The target is a STAS domain-containing protein from an unclassified Neptuniibacter: MMDANSVLAMPEELSIANVTEWQQKLGNYLNSVDSVVLDGAQLSRVDTAALQLLTAFCLKAQNLQKSVEWKNPSDSLVKTACQLGLEKTLSLKND

The starting design is an 87-residue minibinder: SKEEIEELRKLYEEIEENGDYSKESLERFVEVMEEAFTDKDAQAIIKKLKRLLLEPEEEVVKDEENLRWLKKIIFEAFFKRMLKAAQ

Modelled complex:
């Protein structure tokens, strides 16, 4: 039984090693909720594949008109997104 | 240099206007970026963006329409980074 507004806990590492698994998890989660809340408290290691996955996921959520919000995004994730100019796309911007 | 930045602006506008996100067109843009911004920190950022733009992982991006949208977003991020670096 899926909770319609549950928070998805992200792993400590998101990378080429597990991106296929997480593509499926994110897809299932997106289909099961009305709005996306990602818990980034543990997420500290992200490579290029993970950034592509997260970007594609956020775009898909936008196309489905579902908001994306982060809980506890790590400083490293936010810093990386800002360095690459993806902070707004990934819903990591701080106004 | 200002000449290289103006060339990058022209390439960006041409690619966006034509919607031509071909590997050849994007590689040309990245090459000028690499020539224009030679310091160590800029090169590291460009290398990451280059991989995101030109080396999509098949497991992540199998839909051609999603691939085009992903390239567009990353390409716009390149342009924003270029404008910041030119300041």
């Amino acid at each position: 039984m899926m909770d319609a507004n549950s928070v998805l806990a992200m792993p400590e590492e998101l990378s080429i090693a597990n991106v296929t698994e997480w593509q499926q998890k994110l897809g299932n989660y997106l289909n099961s909720v009305d709005s996306v809340v990602l818990d980034g408290a543990q997420l500290s290691r992200v490579d290029t594949a993970a950034l592509q996955l997260l970007t594609a996921f956020c775009l898909k959520a936008q196309n489905l008109q579902k908001s994306v919000e982060w809980k506890n995004p790590s400083d490293s994730l936010v810093k990386t997104a800002c360095q690459l100019g993806l902070e707004k796309t990934l819903s990591l911007k701080n106004d | 240099s200002k000449e290289e930045i103006e060339e990058l602006r022209k390439l960006y506008e041409e690619i966006e206007e034509n919607g031509d996100y071909s590997k050849e067109s994007l590689e040309r843009f990245v090459e000028v970026m690499e020539e224009a911004f030679t310091d160590k920190d800029a090169q590291a950022i460009i290398k990451k963006l280059k991989r995101l733009l030109l080396e999509p992982e098949e497991e992540v991006v199998k839909d051609e329409e999603n691939l085009r949208w992903l390239k567009k977003i990353i390409f716009e991020a390149f342009f924003k980074r270029m404008l910041k670096a030119a300041q």

The site is mostly helical. It takes in target I16, V19, T20 and Q23, one face of the helix running from T48 to N63, and a stretch from C82 to T89 that turns at G85. Every structure and outcome here is a computed prediction, and none has been verified by measurement.

Each mutant edits the binder and is compared with the working design, meaning the best so far. Its edits carry forward only if it ranks better.

## Mutant 1: L52F

Binder L52 sits in helix 3, and its contacts are unknown because the starting design cannot be placed reliably on the target. Is L52F likely to harm binding?

Yes, it is predicted to be harmful. The mutant cannot be placed reliably either, so no contact explains the loss.

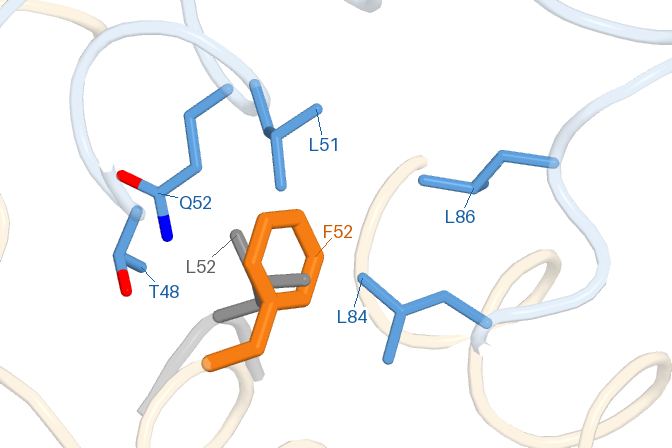
L52F near target T48, L51 and Q52, with the old side chain gray, the new one orange and target residues blue. Throughout, dashed lines are the polar contacts of just the one model drawn; some don't hold up in repeat predictions, and the text doesn't count them.

## Mutant 2: R51S

Binder R51, also in helix 3, likewise has no known partners. Is R51S, which trades a long cationic side chain for a small polar one, neutral for binding?

Yes, the prediction is about the same. The binder's position remains uncertain, and R51 stays.

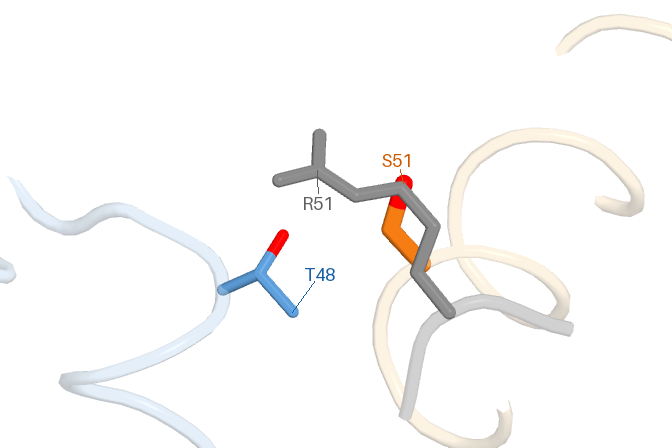
R51S beside target T48.

## Mutant 3: I73T

Binder I73 lies in helix 4, its contacts unresolved. Does I73T make a better, worse or equivalent binder?

A better one, as modelled. The binder now takes a well-defined position, with T73 against target L59 and T89. Threonine keeps isoleucine's branched shape but is smaller and more polar, which may suit a tight, partly polar spot. I73T enters the working design.

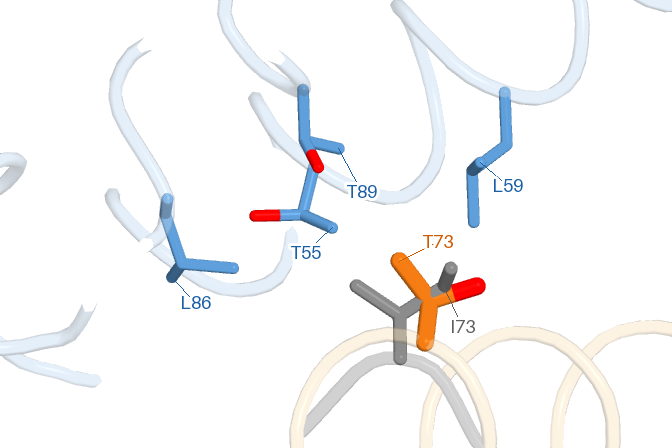
I73T among target T55, L59, L86 and T89.

## Mutant 4: E59V

Binder E59, in the loop between helices 3 and 4, only grazes target V19, T20 and Q23. What does E59V do to binding strength?

Predicted strength is essentially unaffected. V59 rests against target T20, but this contact is probably too peripheral to matter. E59 stays.

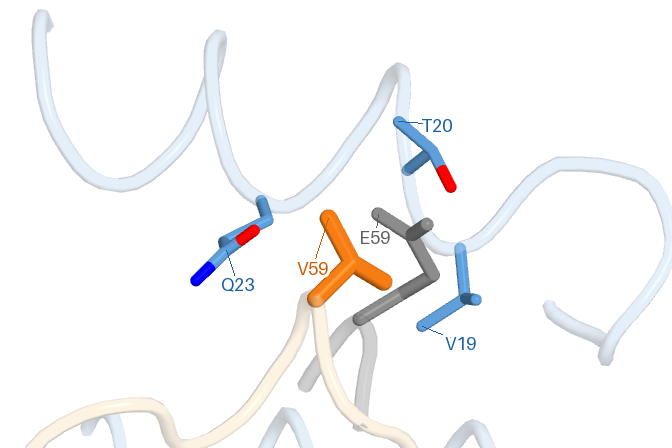
E59V near target V19, T20 and Q23.

## Mutant 5: V60Y/F78M

Binder V60, in the loop, nestles against target V19, Q52 and L53, and its backbone hydrogen-bonds to target Q23. Binder F78, in helix 4, contacts target L84. If the working design acquires V60Y/F78M, which way does binding move?

Downward, the model predicts. Y60 meets target Q23, Q52 and L53 and hydrogen-bonds to Q52, while M78 has no lasting contact. Binder L49 reaches target L84, and binder R81 gains a hydrogen bond to the backbone of target Q83 as binder K48 loses its bond to that residue. Tyrosine may overfill valine's niche, or methionine may fit less well than the ring, but the pair cannot separate these causes.

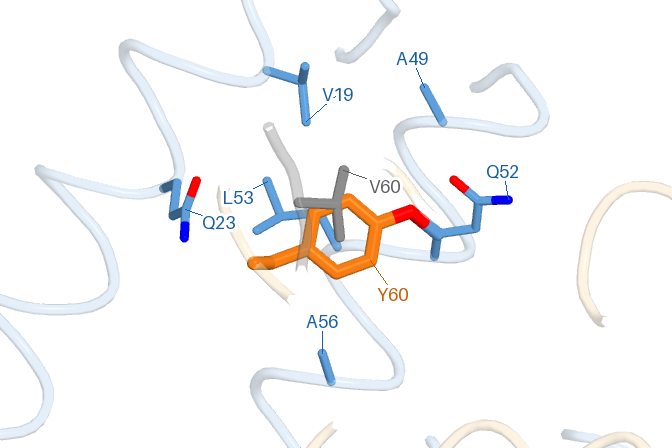
V60Y among target V19, Q23, Q52 and L53.

## Mutant 6: R51Y/E55D

Binder R51 now brushes target T48 and Q52, while the backbone of binder loop residue E55 hydrogen-bonds to that same Q52. Is R51Y/E55D likely to hurt binding?

Yes, it is expected to hurt. Y51 leans on target T48, but D55 loses the hydrogen bond and scarcely reaches Q52. That loss may outweigh the added contact, though neither edit is tested alone.

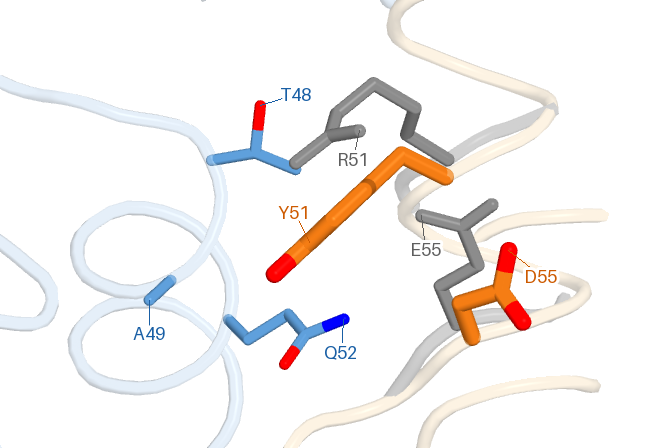
R51Y/E55D near target T48, A49 and Q52.

## Mutant 7: L70A

Binder L70, in helix 4, lies against target T55. Is L70A neutral as far as binding goes?

No, it is predicted to be detrimental, and the binder's placement becomes uncertain. Leucine probably supplies nonpolar bulk between the two helices that alanine's methyl group cannot replace.

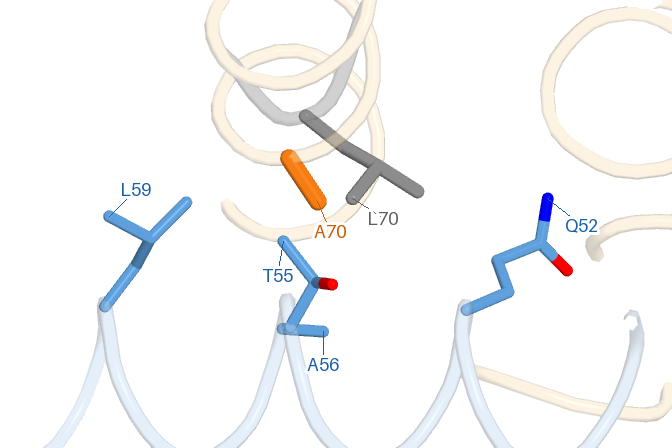
L70A facing target Q52, T55, A56 and L59.

## Mutant 8: A77L

Binder A77, in helix 4, makes only faint contact with target L84, G85 and L86. Is the A77L binder better, worse or equivalent?

Far worse in the prediction, with no dependable placement on the target. Glycine has no side chain, so a helix can approach the target backbone closely at G85. Leucine probably wedges the two apart: faint contact need not mean spare room.

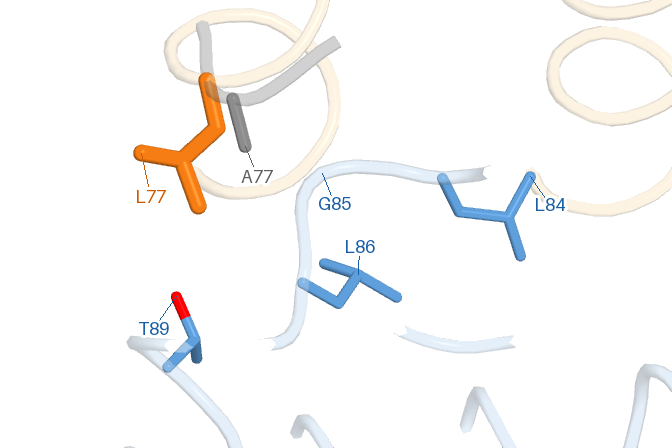
A77L near target L84, G85, L86 and T89.

## Mutant 9: W69E

Binder W69, in helix 4, lies across target L59 and N63. How does W69E affect binding strength?

Predicted strength increases. E69 keeps the contact with target L59, although binder K48 loses its hydrogen bond to target Q83. The contacts do not explain the gain; perhaps a flexible, water-friendly side chain suits this edge better than a large ring. W69E is carried forward.

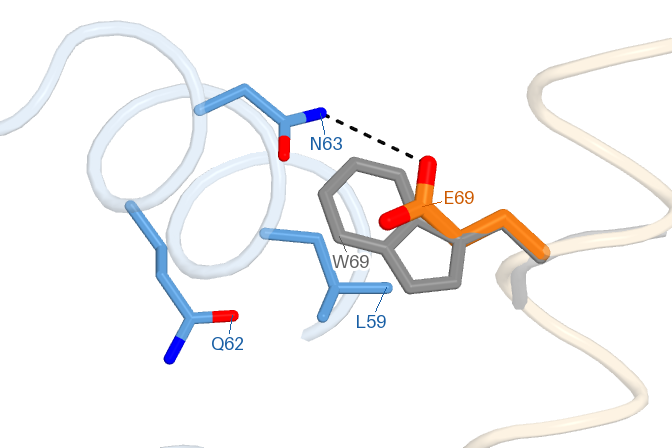
W69E beside target L59, Q62 and N63.

## Mutant 10: F78W

Binder F78 still rests on target L84. With F78W in the working design, where would binding go?

Sharply downward, by the prediction. W78 still meets L84. Binder K48 regains its bond to target Q83, and the backbone hydrogen bond to target Q52 passes from binder E55 to binder L52, which loses contact with target L51. The larger ring may displace neighbouring helix 3.

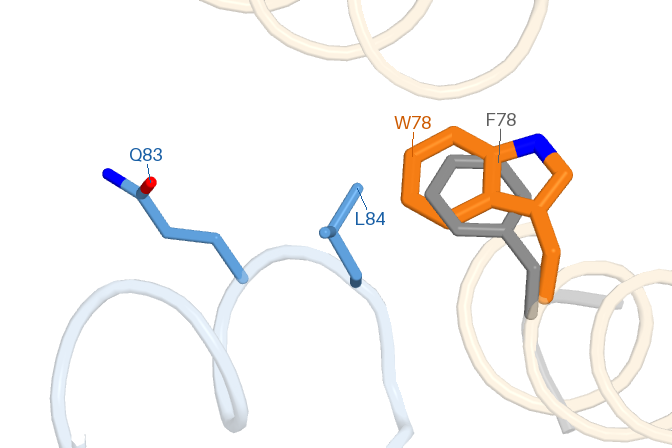
F78W near target Q83 and L84.

## Mutant 11: E57S/R81E

Binder E57, in the loop, contacts target I16 and A49 and hydrogen-bonds through its backbone to target Q52. Binder R81, in helix 4, lies on target G85 and hydrogen-bonds to the backbone of target C82. Is E57S/R81E likely to harm binding?

No, it is predicted to help. S57 hydrogen-bonds to target Q52, and E81 stays on G85, though near the like charge of target E87. Binder L52 gains a backbone bond to Q52, and binder V60 and V61 reach target A49 and A56 respectively. Binder I45, R51 and F78 lose their respective contacts with target Q83, T48 and L84. Serine may let the loop settle closer, but the credit belongs to the pair, and both edits are kept.

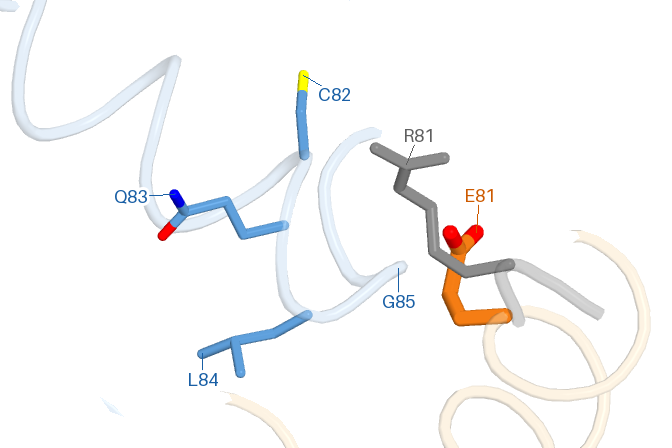
R81E near target C82, Q83, L84 and G85.

## Mutant 12: A77W

Binder A77 now sits directly against target G85. Does A77W leave binding as it is?

No, it is predicted to be severely detrimental, and the complex loses its defined arrangement. As with leucine, the likely cause is too much bulk against the target backbone.

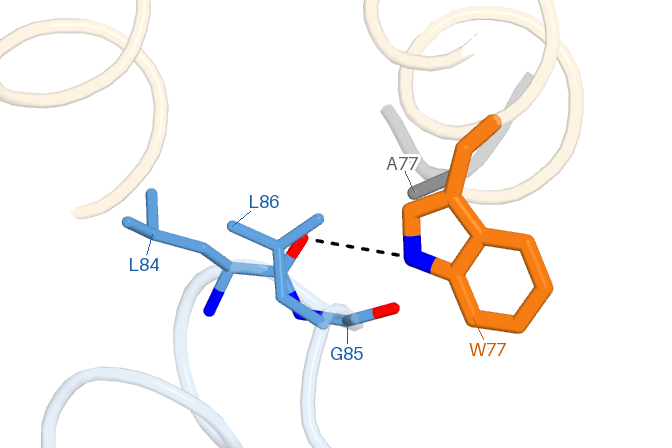
A77W near target L84, G85 and L86.

## Mutant 13: L49Y

Binder L49, in helix 3, touches target L84. Does L49Y give a better binder, a worse one or an equal?

A better one, in the model. Y49 keeps that contact and adds a hydrogen bond to the backbone of L84, while binder K48 also comes to rest on that leucine. Tyrosine probably suits this turn by offering both a nonpolar ring and a hydroxyl. L49Y joins the working design.

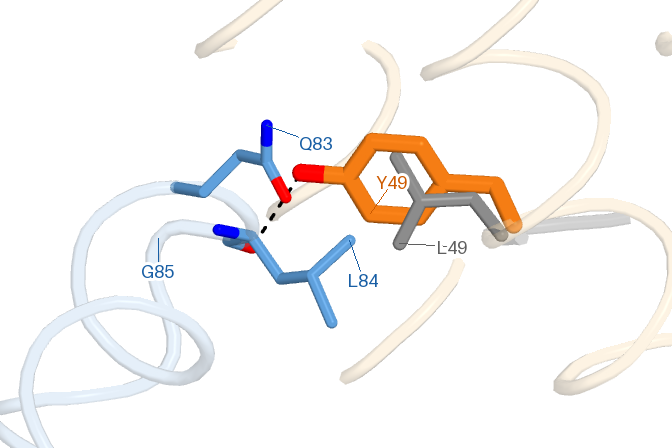
L49Y near target Q83, L84 and G85.

## Mutant 14: Y49Q

Binder Y49 lies against target L84 and hydrogen-bonds to its backbone. What is the impact of Y49Q on binding strength?

Computed strength decreases. Q49 keeps both interactions, but binder K48 loses target L84 and binder L52 loses target T48. Binder L70 gains target A56, and binder E81 sits close to the like-charged target E87. A hydrogen bond alone seems insufficient; the rigid ring may also support its neighbours.

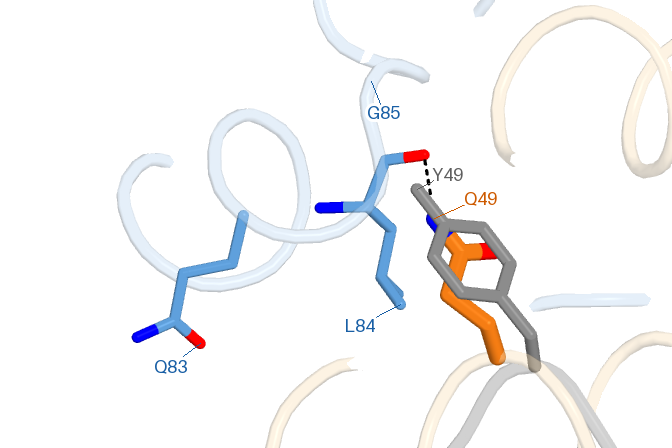
Y49Q near target Q83, L84 and G85.

## Mutant 15: E59S

Binder E59 now skims target I16, T20 and Q23. If the working design takes on E59S, which way does binding move?

Probably nowhere, as the prediction stays flat. S59 skims the same residues, suggesting that glutamate's length and charge contribute little. The edit is not kept.

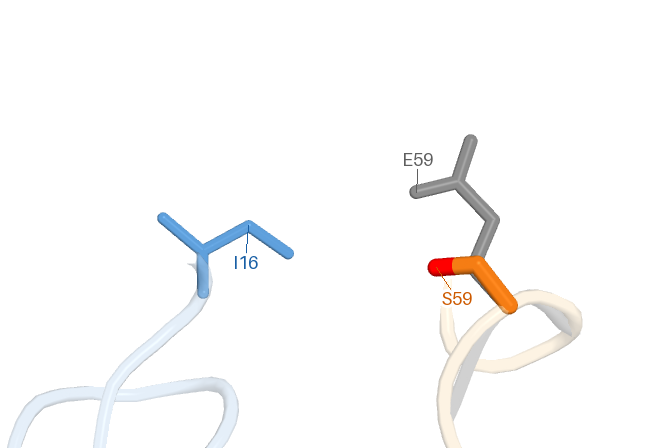
E59S beside target I16.

## Mutant 16: T73Y

Binder T73 rests against target T89. Is T73Y likely to damage binding?

Yes, the predicted damage is large, and the binder can no longer be placed with confidence. Since threonine outranks both isoleucine and tyrosine, this position probably has room only for a small side chain.

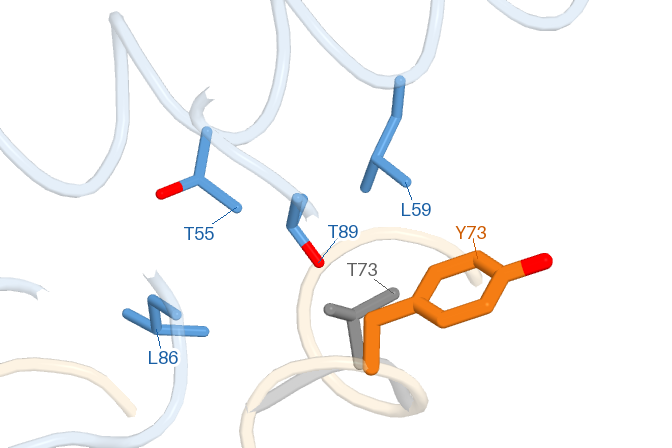
T73Y laid onto the earlier design's pose, with target T55, L59, L86 and T89.

## Mutant 17: L52Y

Binder L52 now fits against target T48 and L51, and its backbone hydrogen-bonds to target Q52. Is L52Y a neutral edit?

No, it is modelled as strongly detrimental. Y52 keeps those interactions and even reaches target L84, but binder E81 loses target G85. The ring may prop the interface open, and a poor fit for aromatics would agree with the L52F result.

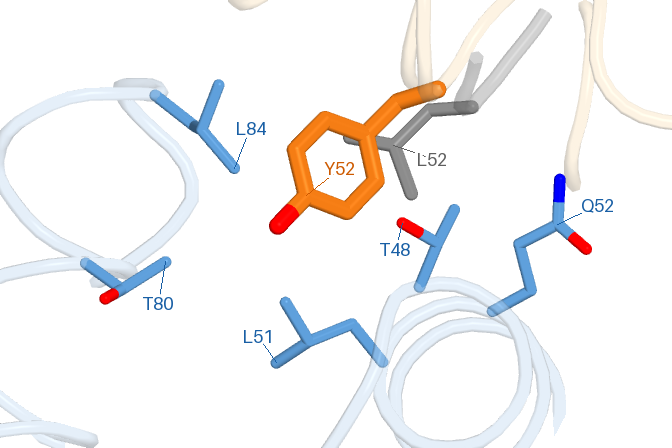
L52Y among target T48, L51, Q52 and L84.

## Mutant 18: K48E/L52A

Binder K48, in helix 3, hydrogen-bonds to target Q83 and touches target L84. A turn away, binder L52 engages target T48, L51 and Q52. Is the K48E/L52A binder better, worse or equivalent?

Worse, as predicted. E48 loses the hydrogen bond and only brushes L84, while A52 retains just the backbone bond to Q52. Binder L70 gains target A56. The thinner contact along helix 3 probably explains the decline, though either edit could be responsible.

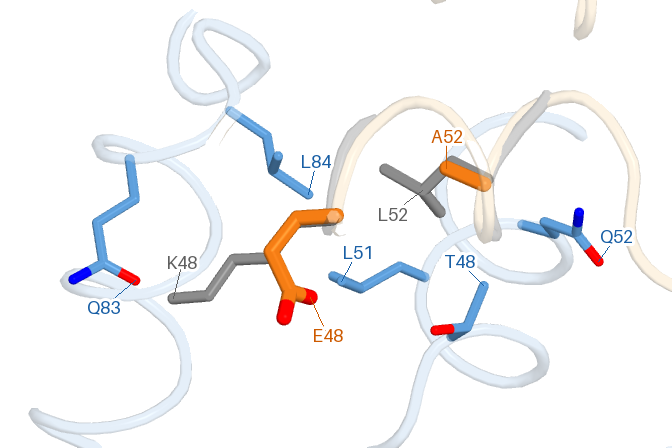
K48E/L52A near target T48, L51, Q52, Q83 and L84.

## Mutant 19: E59H

Binder E59 remains in light contact with target I16, T20 and Q23. How does binding strength respond to E59H?

It is expected to stay about level. H59 grazes only T20. Binder R51 and L70 gain target T48 and A56 respectively, and binder S57 loses its bond to target Q52. As with valine and serine, the position seems too peripheral to matter, and E59 stays.

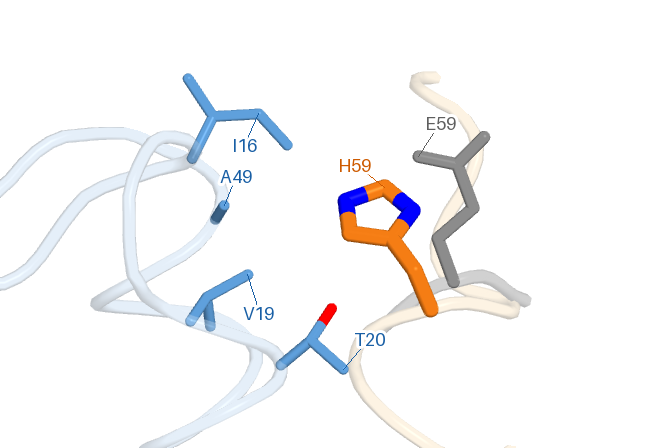
E59H near target I16, V19, T20 and A49.

## What the target wants

The best design overall is mutant 13, which carries L49Y/E57S/W69E/I73T/R81E and ranks far above the start, with a confidently predicted interface: SKEEIEELRKLYEEIEENGDYSKESLERFVEVMEEAFTDKDAQAIIKKYKRLLLEPSEEVVKDEENLRELKKTIFEAFFKEMLKAAQ

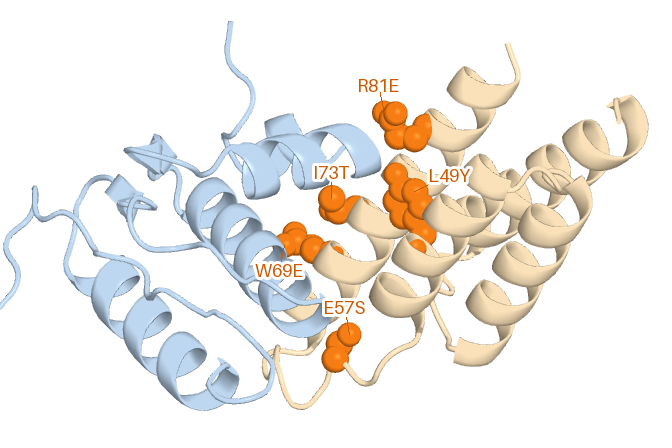
The whole final complex, with the target pale blue, the binder pale orange and side chains that differ from the start as orange spheres.

The predictions favor two closely fitting helices and the loop between them. On binder helix 3, they favor tyrosine at 49, which touches target L84 and hydrogen-bonds to its backbone, and leucine at 52, against target T48 and L51. Binder I45 and K48 engage target Q83, though neither is tested alone.

In the binder loop, S57 hydrogen-bonds to target Q52, compact V60 fits among target V19, A49, Q52 and L53, and V61 meets target A56. The evidence for S57 and V60, as for binder E81 against target G85, comes only from paired edits. Binder position 59 tolerates every replacement tried.

On binder helix 4, the predictions favor leucine at 70, against target Q52 and T55, a small threonine at 73, against target T89, and alanine at 77, near target G85. They prefer glutamate to tryptophan at binder position 69, which hydrogen-bonds to target N63 in the final model, while binder N66 bonds to the backbone of target A56.

Above all, the predictions argue against extra bulk at binder positions 52, 73, 77 and 78. They also disfavor trimming binder L70 to alanine or trading the ring of binder Y49 for glutamine.